Engineer: The target is the DUF6869 domain-containing protein from Bradyrhizobium: MRTSRAWVVQYSKADRDQDDNLFALMECERDLREDDPDGLIDLILEILKIETNPVLLSMLATGPLEEVISLATIDRIEREARANRRFHELLGDVWYYRAPKELKLRMDALVGGPRRR

The starting antibody Fv, with its heavy chain (HC) and light chain (LC) each numbered sequentially, is: VH: DVQLQESGPSLVKPSQTLSLTCSVTGDSVRSNFWSWIRKFPGNRLEYMGYVSNRGETNYNPSLKSRISITRDTSKNQYYLDLNSVTTEDTATYYCANIVRGYWGQGTLVTVSA VL: DIVLTQSPATLSVTPGNSVSLSCRASQSVSKILHWYQQKSHESPRLLIKYVAYRESGIPSRFSGSGSGTDFTLSINSVETEDFGMYFCQQLKSEPFTFGGGTKLEIK

This is the structural model for those sequences.
């Protein structure tokens, strides 16, 4: 598997199709999640900057984002949610009802309690 | 453990409004995309529309003057209203989350005089 | 609207043989295409999302390929529980249309 830095460079190339970036992420997601979860979050944020298709945004949330959220990453997830409105909104699509109790409480605080709107 | 369950009348008269409810457990209707899809006799599936995580709707143009999809986040339900039905609206109606691939069991609605 | 044309309409096969089902889009859907199976009296079951990603619990004899406008669902060594209807759905552009289906039946 490529390092997270090499992966980020590949995905930041200006002339890639937005859909190609997401599908390439799906292929590498498991390895990045285990080896470089911060790098996976970086790639999610880069795709979020350029992706406009609402179904693909939901795929980004319900796949890579949902899988990378853990007790190890939650501090960064909270920071990015405060700094980035689109990332905060994306978190609203994530399932975490089977997460450990501490993670559930922190996610509830981020997305406005028990799935409020 | 997400489950979707359709409910509503099984028989509707022509010119009336067909109203169905989808009850969702295990997830919130405030998240993801919640859709209605129907299956006609003869195995043809038709995407009808969705309500989004932001409460925005999108409708199949073939239905746009007759369809309304709404949600009630306090009851964790979303709804289909199809106005001015005819016998050609006879179908099995499904609620579904098209991103996650979860479907209800379907409910047959017959439109007849 | 993006029209999805599935062929053949009916495919008769002896269990143990392999088959391929075609889905062709009237314009590019990139890789944003799902495959569903529906048996009699059941709800549609998502088999494969985004052309090639099998859902959890779907046997490895199911596989998908394609991009753009031409897509294929392959079933290696068809089993008796595989008979039923197969639909493709595109999610590239609203409305998110389905194909007309292929009926897989015992020969």
């Amino acid at each position: 598997m490529r390092t997270s830095r090499a992966w980020v460079v590949q995905y930041s190339k200006a002339d890639r199709d937005q859909d190609d970036n997401l599908f390439a992420l799906m292929e590498c997601e498991r390895d990045l999640r285990e080896d470089d979860p911060d790098g996976l979050i970086d790639l999610i944020l880069e795709i979020l900057k350029i992706e406009t298709n609402p179904v693909l945004l939901s795929m980004l949330a319900t796949g890579p984002l949902e899988e990378v959220i853990s007790l190890a990453t939650i501090d960064r997830i909270e920071r990015e949610a405060r700094a980035n409105r689109r990332f905060h909104e994306l978190l609203g699509d994530v399932w975490y009802y089977r997460a450990p109790k501490e993670l559930k409480l922190r996610m509830d605080a981020l997305v406005g309690g028990p799935r409020r709107r | 453990d997400v489950q979707l369950q359709e409910s509503g009348p099984s028989l509707v008269k022509p010119s009336q409004t067909l109203s169905l409810t989808c009850s969702v457990t295990g997830d919130s209707v405030r998240s993801n995309f919640w859709s209605w899809i129907r299956k006609f006799p003869g195995n043809r599936l038709e995407y009808m529309g969705y309500v989004s995580n932001r409460g925005e709707t999108n409708y199949n143009p073939s239905l746009k003057s007759r369809i309304s999809i709404t949600r009630d986040t306090s009851k964790n339900q979303y709804y289909l209203d199809l106005n001015s039905v005819t016998t050609e609206d006879t179908a099995t109606y499904y609620c579904a989350n098209i991103v996650r691939g979860y479907w209800g069991q379907g409910t047959l609605v017959t439109v007849s005089a | 609207d993006i029209v999805l044309t599935q062929s053949p309409a009916t495919l008769s096969v002896t269990p143990g043989n392999s088959v391929s089902l075609s889905c062709r889009a009237s314009q590019s859907v990139s890789k944003i295409l799902h495959w569903y199976q529906q048996k009699s009296h059941e709800s549609p079951r998502l088999l494969i999302k985004y052309v090639a990603y099998r859902e959890s619990g779907i046997p490895s004899r199911f596989s998908g390929s394609g991009s753009g406008t031409d897509f294929t669902l392959s079933i290696n060594s068809v089993e008796t529980e595989d008979f039923g209807m197969y639909f493709c759905q595109q999610l590239k552009s609203e409305p998110f249309t389905f194909g007309g289906g292929t009926k897989l039946e015992i020969k």

Analyst: All structures and effects here are computed rather than measured, and rest on how a prediction model rates the interface.

Engineer: What does LC K92M do?

Analyst: The modelled interface deteriorates. LC K92, in CDR-L3, forms a salt bridge with target D19, and its backbone hydrogen-bonds to target N53. Methionine has no reliable placement, but it cannot supply the positive charge, which may explain the setback.

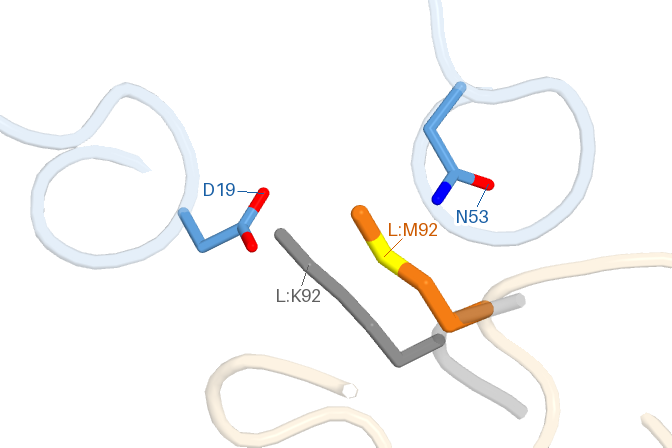
LC K92M beside target D19 and N53, with the old side chain gray, the new one orange and target residues blue. Each close-up shows one of several predicted models, with close polar atoms joined by dashes; the text goes by what most predictions agree on, which may be fewer bonds.

Engineer: How about HC Y102N, in CDR-H3?

Analyst: The prediction is essentially unchanged, so the starting design remains the current lead. The tyrosine rests against target W95, while asparagine only grazes it. That particular aromatic contact appears dispensable.

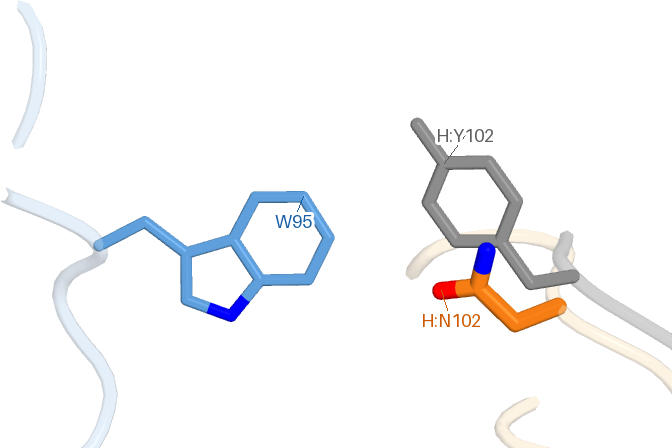
HC Y102N beside target W95.

Engineer: And HC R100Q, in the same loop?

Analyst: It is predicted to destabilize the complex greatly. HC R100 lies against target T62 and W95, forms a salt bridge with E66 and hydrogen-bonds to the backbone of D93. Glutamine's position is uncertain; being shorter and neutral, it probably cannot reproduce that network.

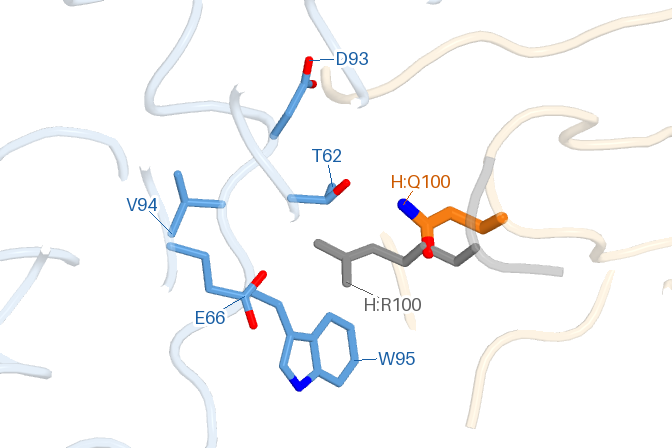
HC R100Q among target T62, E66, D93 and W95.

Engineer: What happens with HC S28Q/F33Y, both in CDR-H1?

Analyst: This variant is less likely to bind, by the model. HC S28 only brushes target R115, whereas HC F33 sits against target P54 and S58. Neither new residue is placed with confidence. An added hydroxyl might suit that packing site poorly, but the two replacements cannot be judged separately.

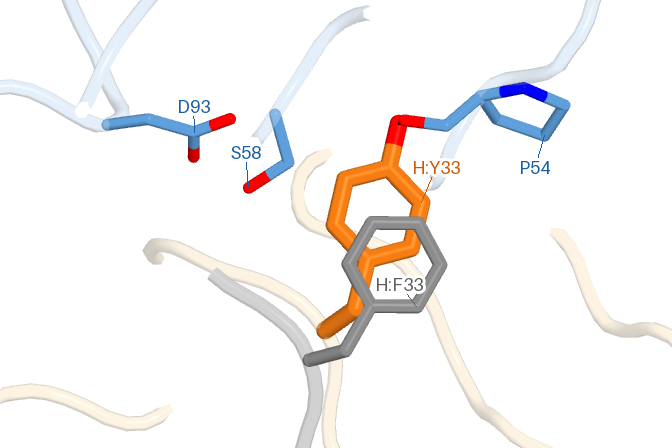
HC F33Y near target P54, S58 and D93.

Engineer: What about HC R100N?

Analyst: The modelled interface deteriorates sharply. Asparagine gets no dependable position, and it is even shorter than glutamine. The likely lesson is that a neutral amide lacks the reach and charge with which arginine engages target E66 and the D93 backbone together.

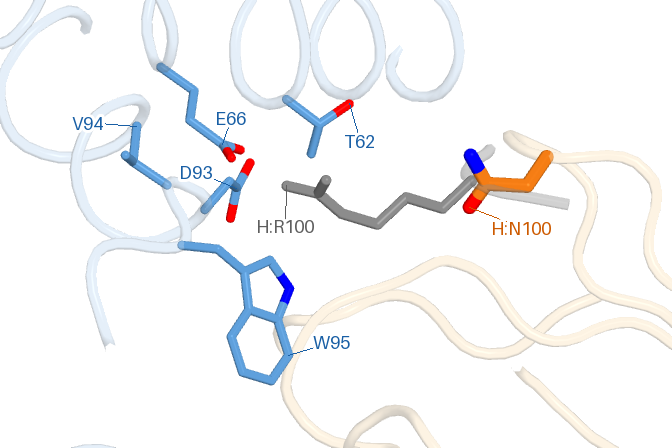
HC R100N among target T62, E66, D93 and W95.

Engineer: And HC R100Y/LC Y53H?

Analyst: By the model, the pair is far less likely to bind. It removes the arginine's salt bridge and also alters LC Y53, the CDR-L2 residue lying against target M26. The new contacts are uncertain. The earlier single replacements make losing arginine the main suspect, though the histidine may contribute.

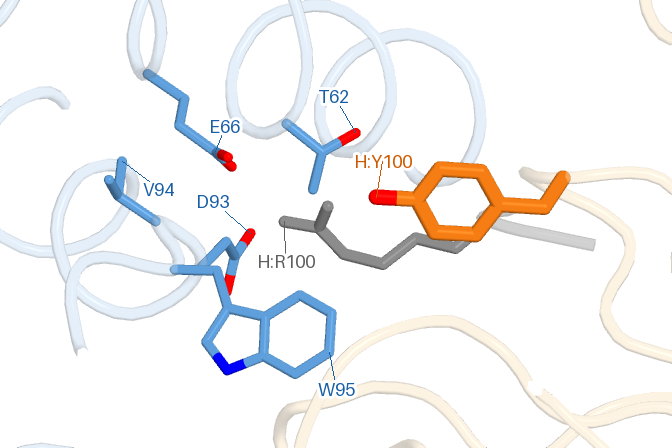
HC R100Y among target T62, E66, D93 and W95.

Engineer: What does HC R30T do in CDR-H1?

Analyst: It is predicted to stabilize the complex, and this variant becomes the current lead. The arginine lies against target R117, while threonine only skims target R115. Taking a positive charge away from the target's arginine-rich tail plausibly relieves repulsion, outweighing the lost packing.

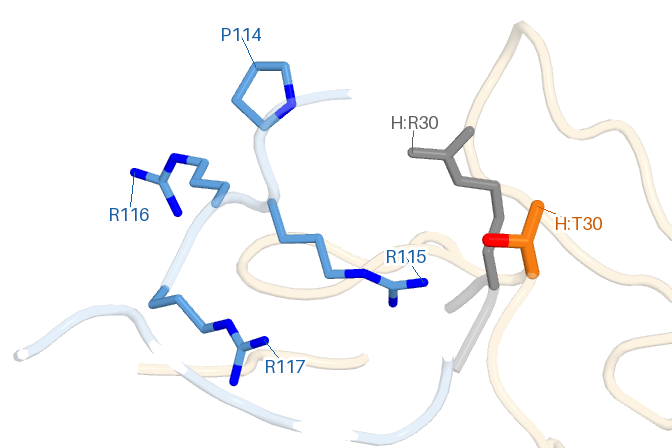
HC R30T beside target P114, R115, R116 and R117.

Engineer: How does HC S52L/LC K31R fare?

Analyst: The modelled interface improves, and both replacements join HC R30T in the current lead. HC position 52, in CDR-H2, has no consistent target contact as serine or leucine. LC position 31, in CDR-L1, rests on target F23 as lysine or arginine. These contacts do not explain the gain, and neither replacement can take the credit alone.

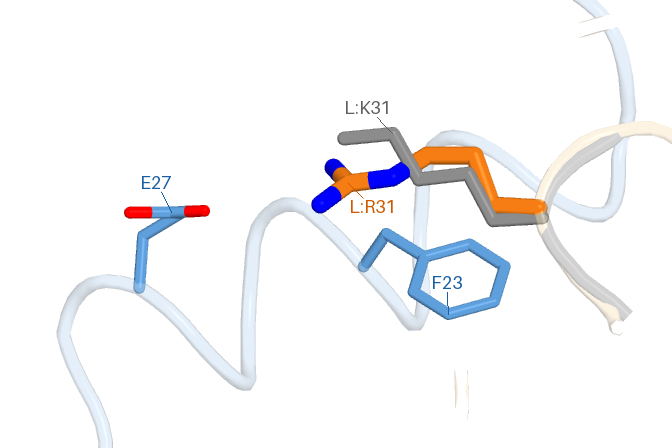
LC K31R near target F23 and E27.

Engineer: What about LC K92Q?

Analyst: It is about as likely to bind, by the model, and is not kept. The salt bridge with target D19 gives way to a faint contact with target N53. So the charge is not essential in this background. Methionine may have fared worse because it is nonpolar, although that comparison involves an earlier design.

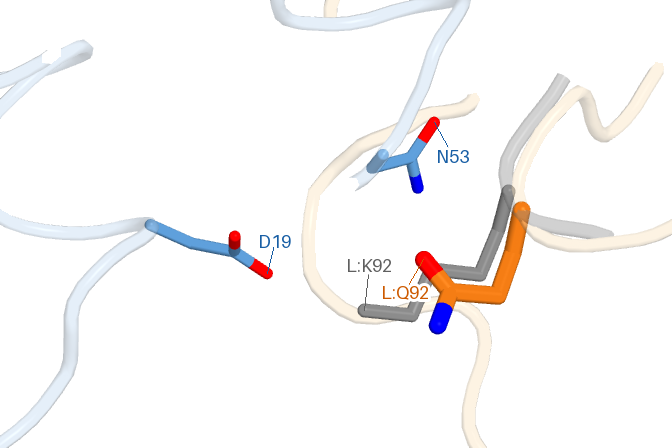
LC K92Q beside target D19 and N53.

Engineer: And HC N53Q, in CDR-H2?

Analyst: The modelled interface holds level, so asparagine stays. In the current lead, HC N53 hardly reaches target G92. The longer glutamine hydrogen-bonds to the backbone of target E89, but perhaps that bond only repays the cost of ordering a flexible side chain and displacing water.

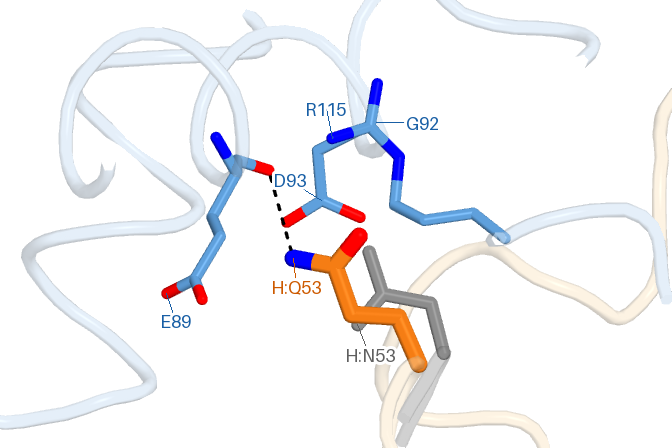
HC N53Q near target E89, G92, D93 and R115.

Engineer: What does HC N53K do at that position?

Analyst: It is predicted to destabilize the complex. Lysine also reaches the backbone of target E89 and adds a salt bridge with target D93, but HC N32 loses its backbone hydrogen bond to that same aspartate. The new charge pair may come at the expense of a more useful interaction.

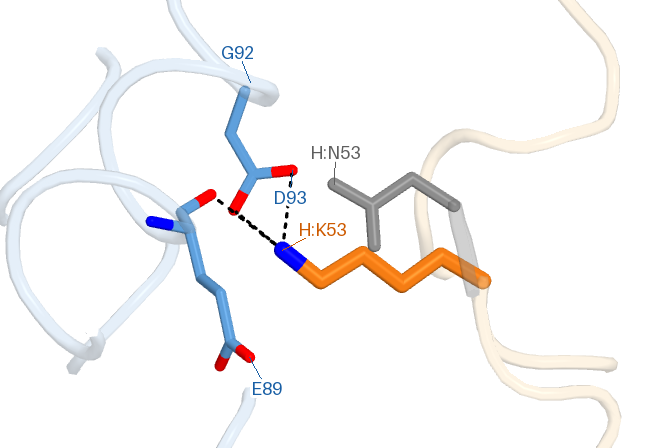
HC N53K near target E89, G92 and D93.

Engineer: How about LC Y53L?

Analyst: Predicted stability is much the same, and the tyrosine is retained. Leucine keeps the contact with target M26 and adds F23. LC Y50 gains packing against target L22 and a hydrogen bond to the D19 backbone, and HC V99 reaches target M59, while LC I32 loses target F23. The packing seems to rearrange without a net benefit.

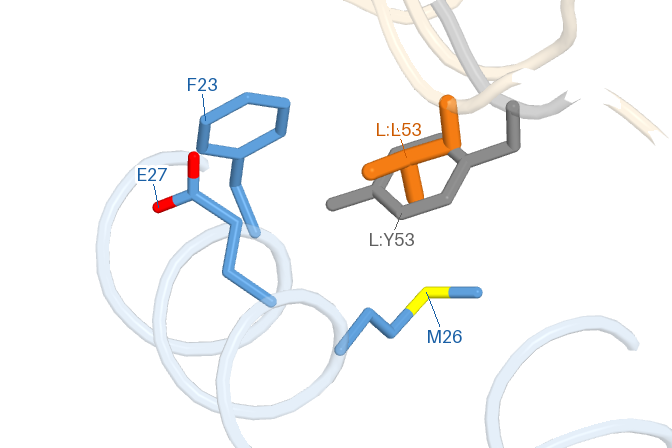
LC Y53L beside target F23, M26 and E27.

Engineer: What happens with HC D27P, in CDR-H1?

Analyst: The variant is more likely to bind, by the model, and becomes the current lead. The aspartate contacts target W95 and R115 in the starting design, but has no stable partner by this stage. Proline settles against target W95 and Y97, whose aromatic faces probably suit its nonpolar ring. Elsewhere, HC S31 gains packing against target D93, and LC Y53 gains contact with target F23 and a hydrogen bond to E27, while LC I32 lets go of target F23.

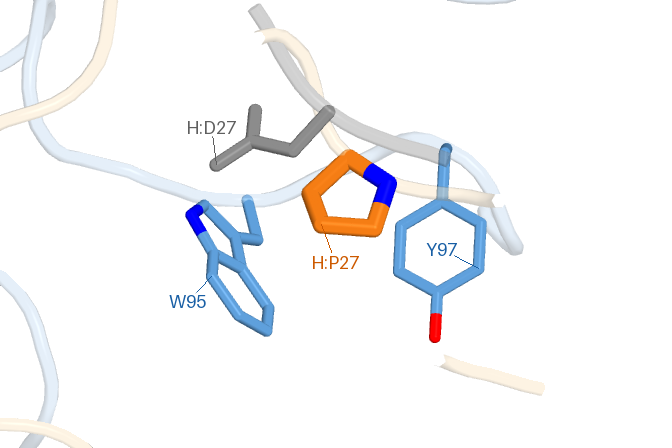
HC D27P beside target W95 and Y97.

Engineer: And LC I32P, in CDR-L1?

Analyst: Here the modelled interface deteriorates. Isoleucine presses against target L56, whereas proline merely brushes target D19 and M59. LC Y50 picks up target M26, but LC Y53 loses its packing against target E27. Proline probably lacks the reach for this hydrophobic contact and may also constrain the loop unfavorably.

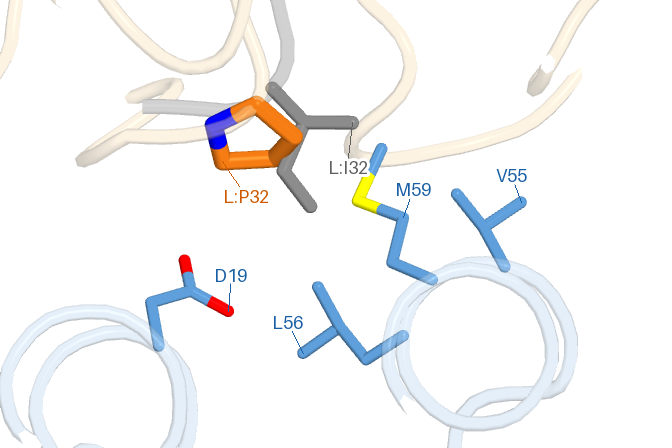
LC I32P near target D19, V55, L56 and M59.

Engineer: What about HC R100Y/LC L91G?

Analyst: The pair is predicted to destabilize the complex severely. Tyrosine lies against target T62, E66 and W95 and hydrogen-bonds to E66, but lacks arginine's salt bridge and its bond to the D93 backbone. In CDR-L3, glycine gives up most of leucine's contact with target V55.

HC N32 and HC N53 gain hydrogen bonds to target D93, and HC N32 shifts its packing from there to target W95. HC S31 loses its packing against target D93, as does HC F33 against target P54. The result fits the importance of arginine, but either replacement could contribute.

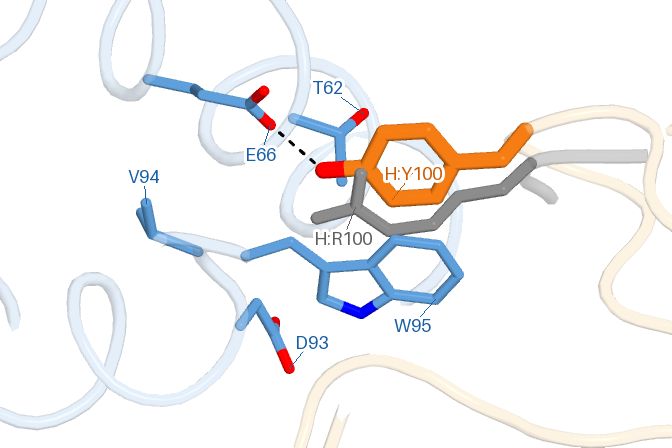
HC R100Y among target T62, E66, D93 and W95.

Engineer: How does HC F33P fare?

Analyst: It is far less likely to bind, by the model. The phenyl ring covers target P54, V55 and S58, while proline scarcely meets S58. HC V2 also loses target Y97, although LC K92 gains a backbone hydrogen bond to target N53. Uncovering that largely nonpolar patch is the likely cost, possibly along with strain in the loop.

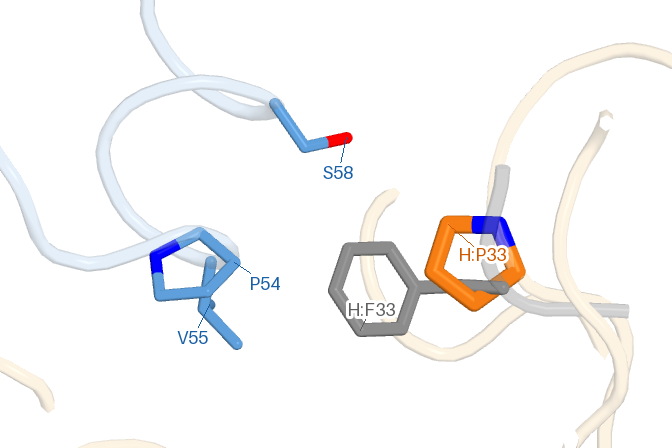
HC F33P beside target P54, V55 and S58.

Engineer: And HC S28G?

Analyst: The modelled interface is about the same, and the current lead stands. Neither serine nor glycine holds a consistent contact with the target, so this side chain appears to matter little.

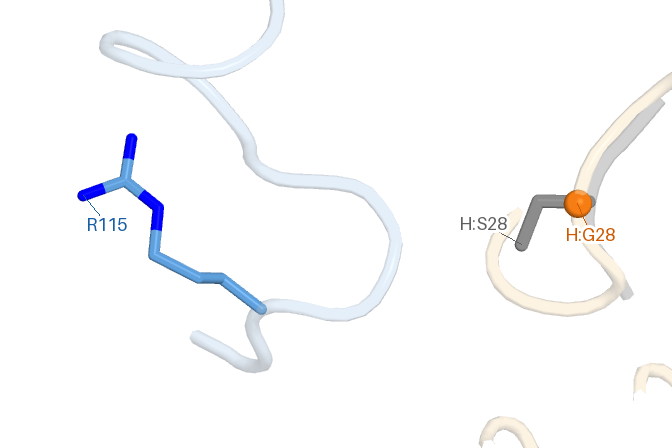
HC S28G near target R115.

Engineer: What does HC R54K/LC L91Y do?

Analyst: The combination is predicted to destabilize the complex. In CDR-H2, lysine keeps the salt bridge with target E89 and adds packing against it, while staying close to the like-charged target R85. Tyrosine, like leucine, rests on target V55.

Farther away, LC Y53 loses its packing against target F23 and E27 and its hydrogen bond to E27. LC R31 gains a salt bridge with target E27, and LC I32 regains target F23. That exchange may be unfavorable, but it cannot be assigned to either replacement.

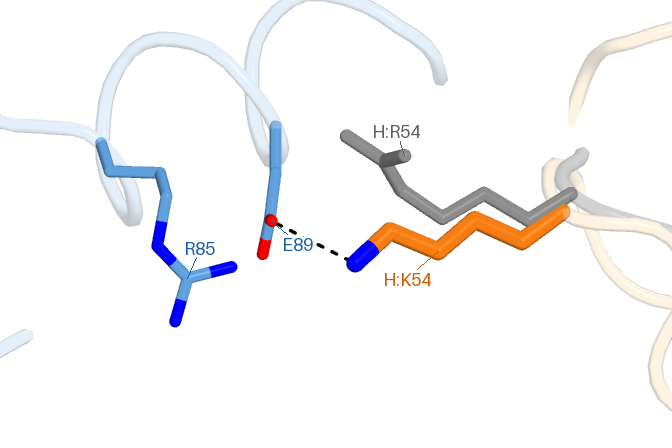
HC R54K beside target R85 and E89.

Engineer: Which design comes out best overall?

Analyst: The one carrying HC D27P/R30T/S52L and LC K31R. By the model, it is far more likely to bind than the starting design, and its interface is predicted with confidence. Its sequence is: VH: DVQLQESGPSLVKPSQTLSLTCSVTGPSVTSNFWSWIRKFPGNRLEYMGYVLNRGETNYNPSLKSRISITRDTSKNQYYLDLNSVTTEDTATYYCANIVRGYWGQGTLVTVSA VL: DIVLTQSPATLSVTPGNSVSLSCRASQSVSRILHWYQQKSHESPRLLIKYVAYRESGIPSRFSGSGSGTDFTLSINSVETEDFGMYFCQQLKSEPFTFGGGTKLEIK

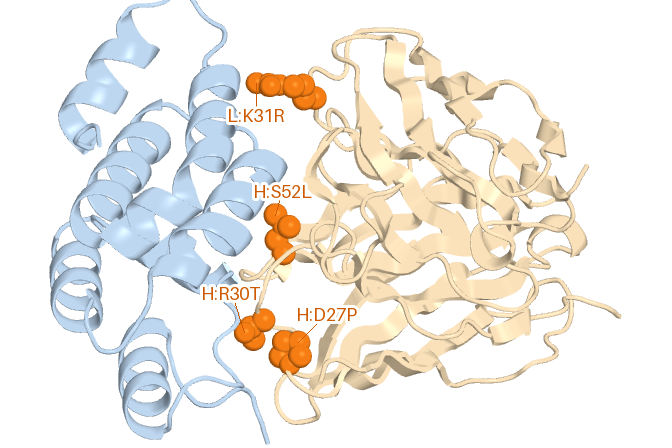
The whole final complex, with the target pale blue, the binder pale orange and the side chains that differ from the start as orange spheres.

Engineer: So what does this target want from a binder?

Analyst: Most clearly, the predictions favor arginine at HC 100, long and charged enough to join target E66 and the D93 backbone while lying against T62 and W95. They also favor phenylalanine at HC 33 over target P54, V55 and S58, proline at HC 27 against target W95 and Y97, and a small neutral residue at HC 30 beside the target's positive tail.

On the light chain, they support hydrophobic bulk at LC 32 for target L56, and either tyrosine or leucine at LC 53 for target F23 and M26. Leucine at LC 91 and HC 52 and arginine at LC 31 and HC 54 are reasonable to keep, though the evidence comes only from paired replacements. HC 28 tolerates glycine, HC 102 asparagine, and HC 53 and LC 92 glutamine.

The predictions argue against replacing HC R100, against proline at HC 33 or LC 32 where a larger side chain does the packing, and against methionine at LC 92. They also disfavor lysine at HC 53, where a new salt bridge comes with the loss of an existing backbone hydrogen bond.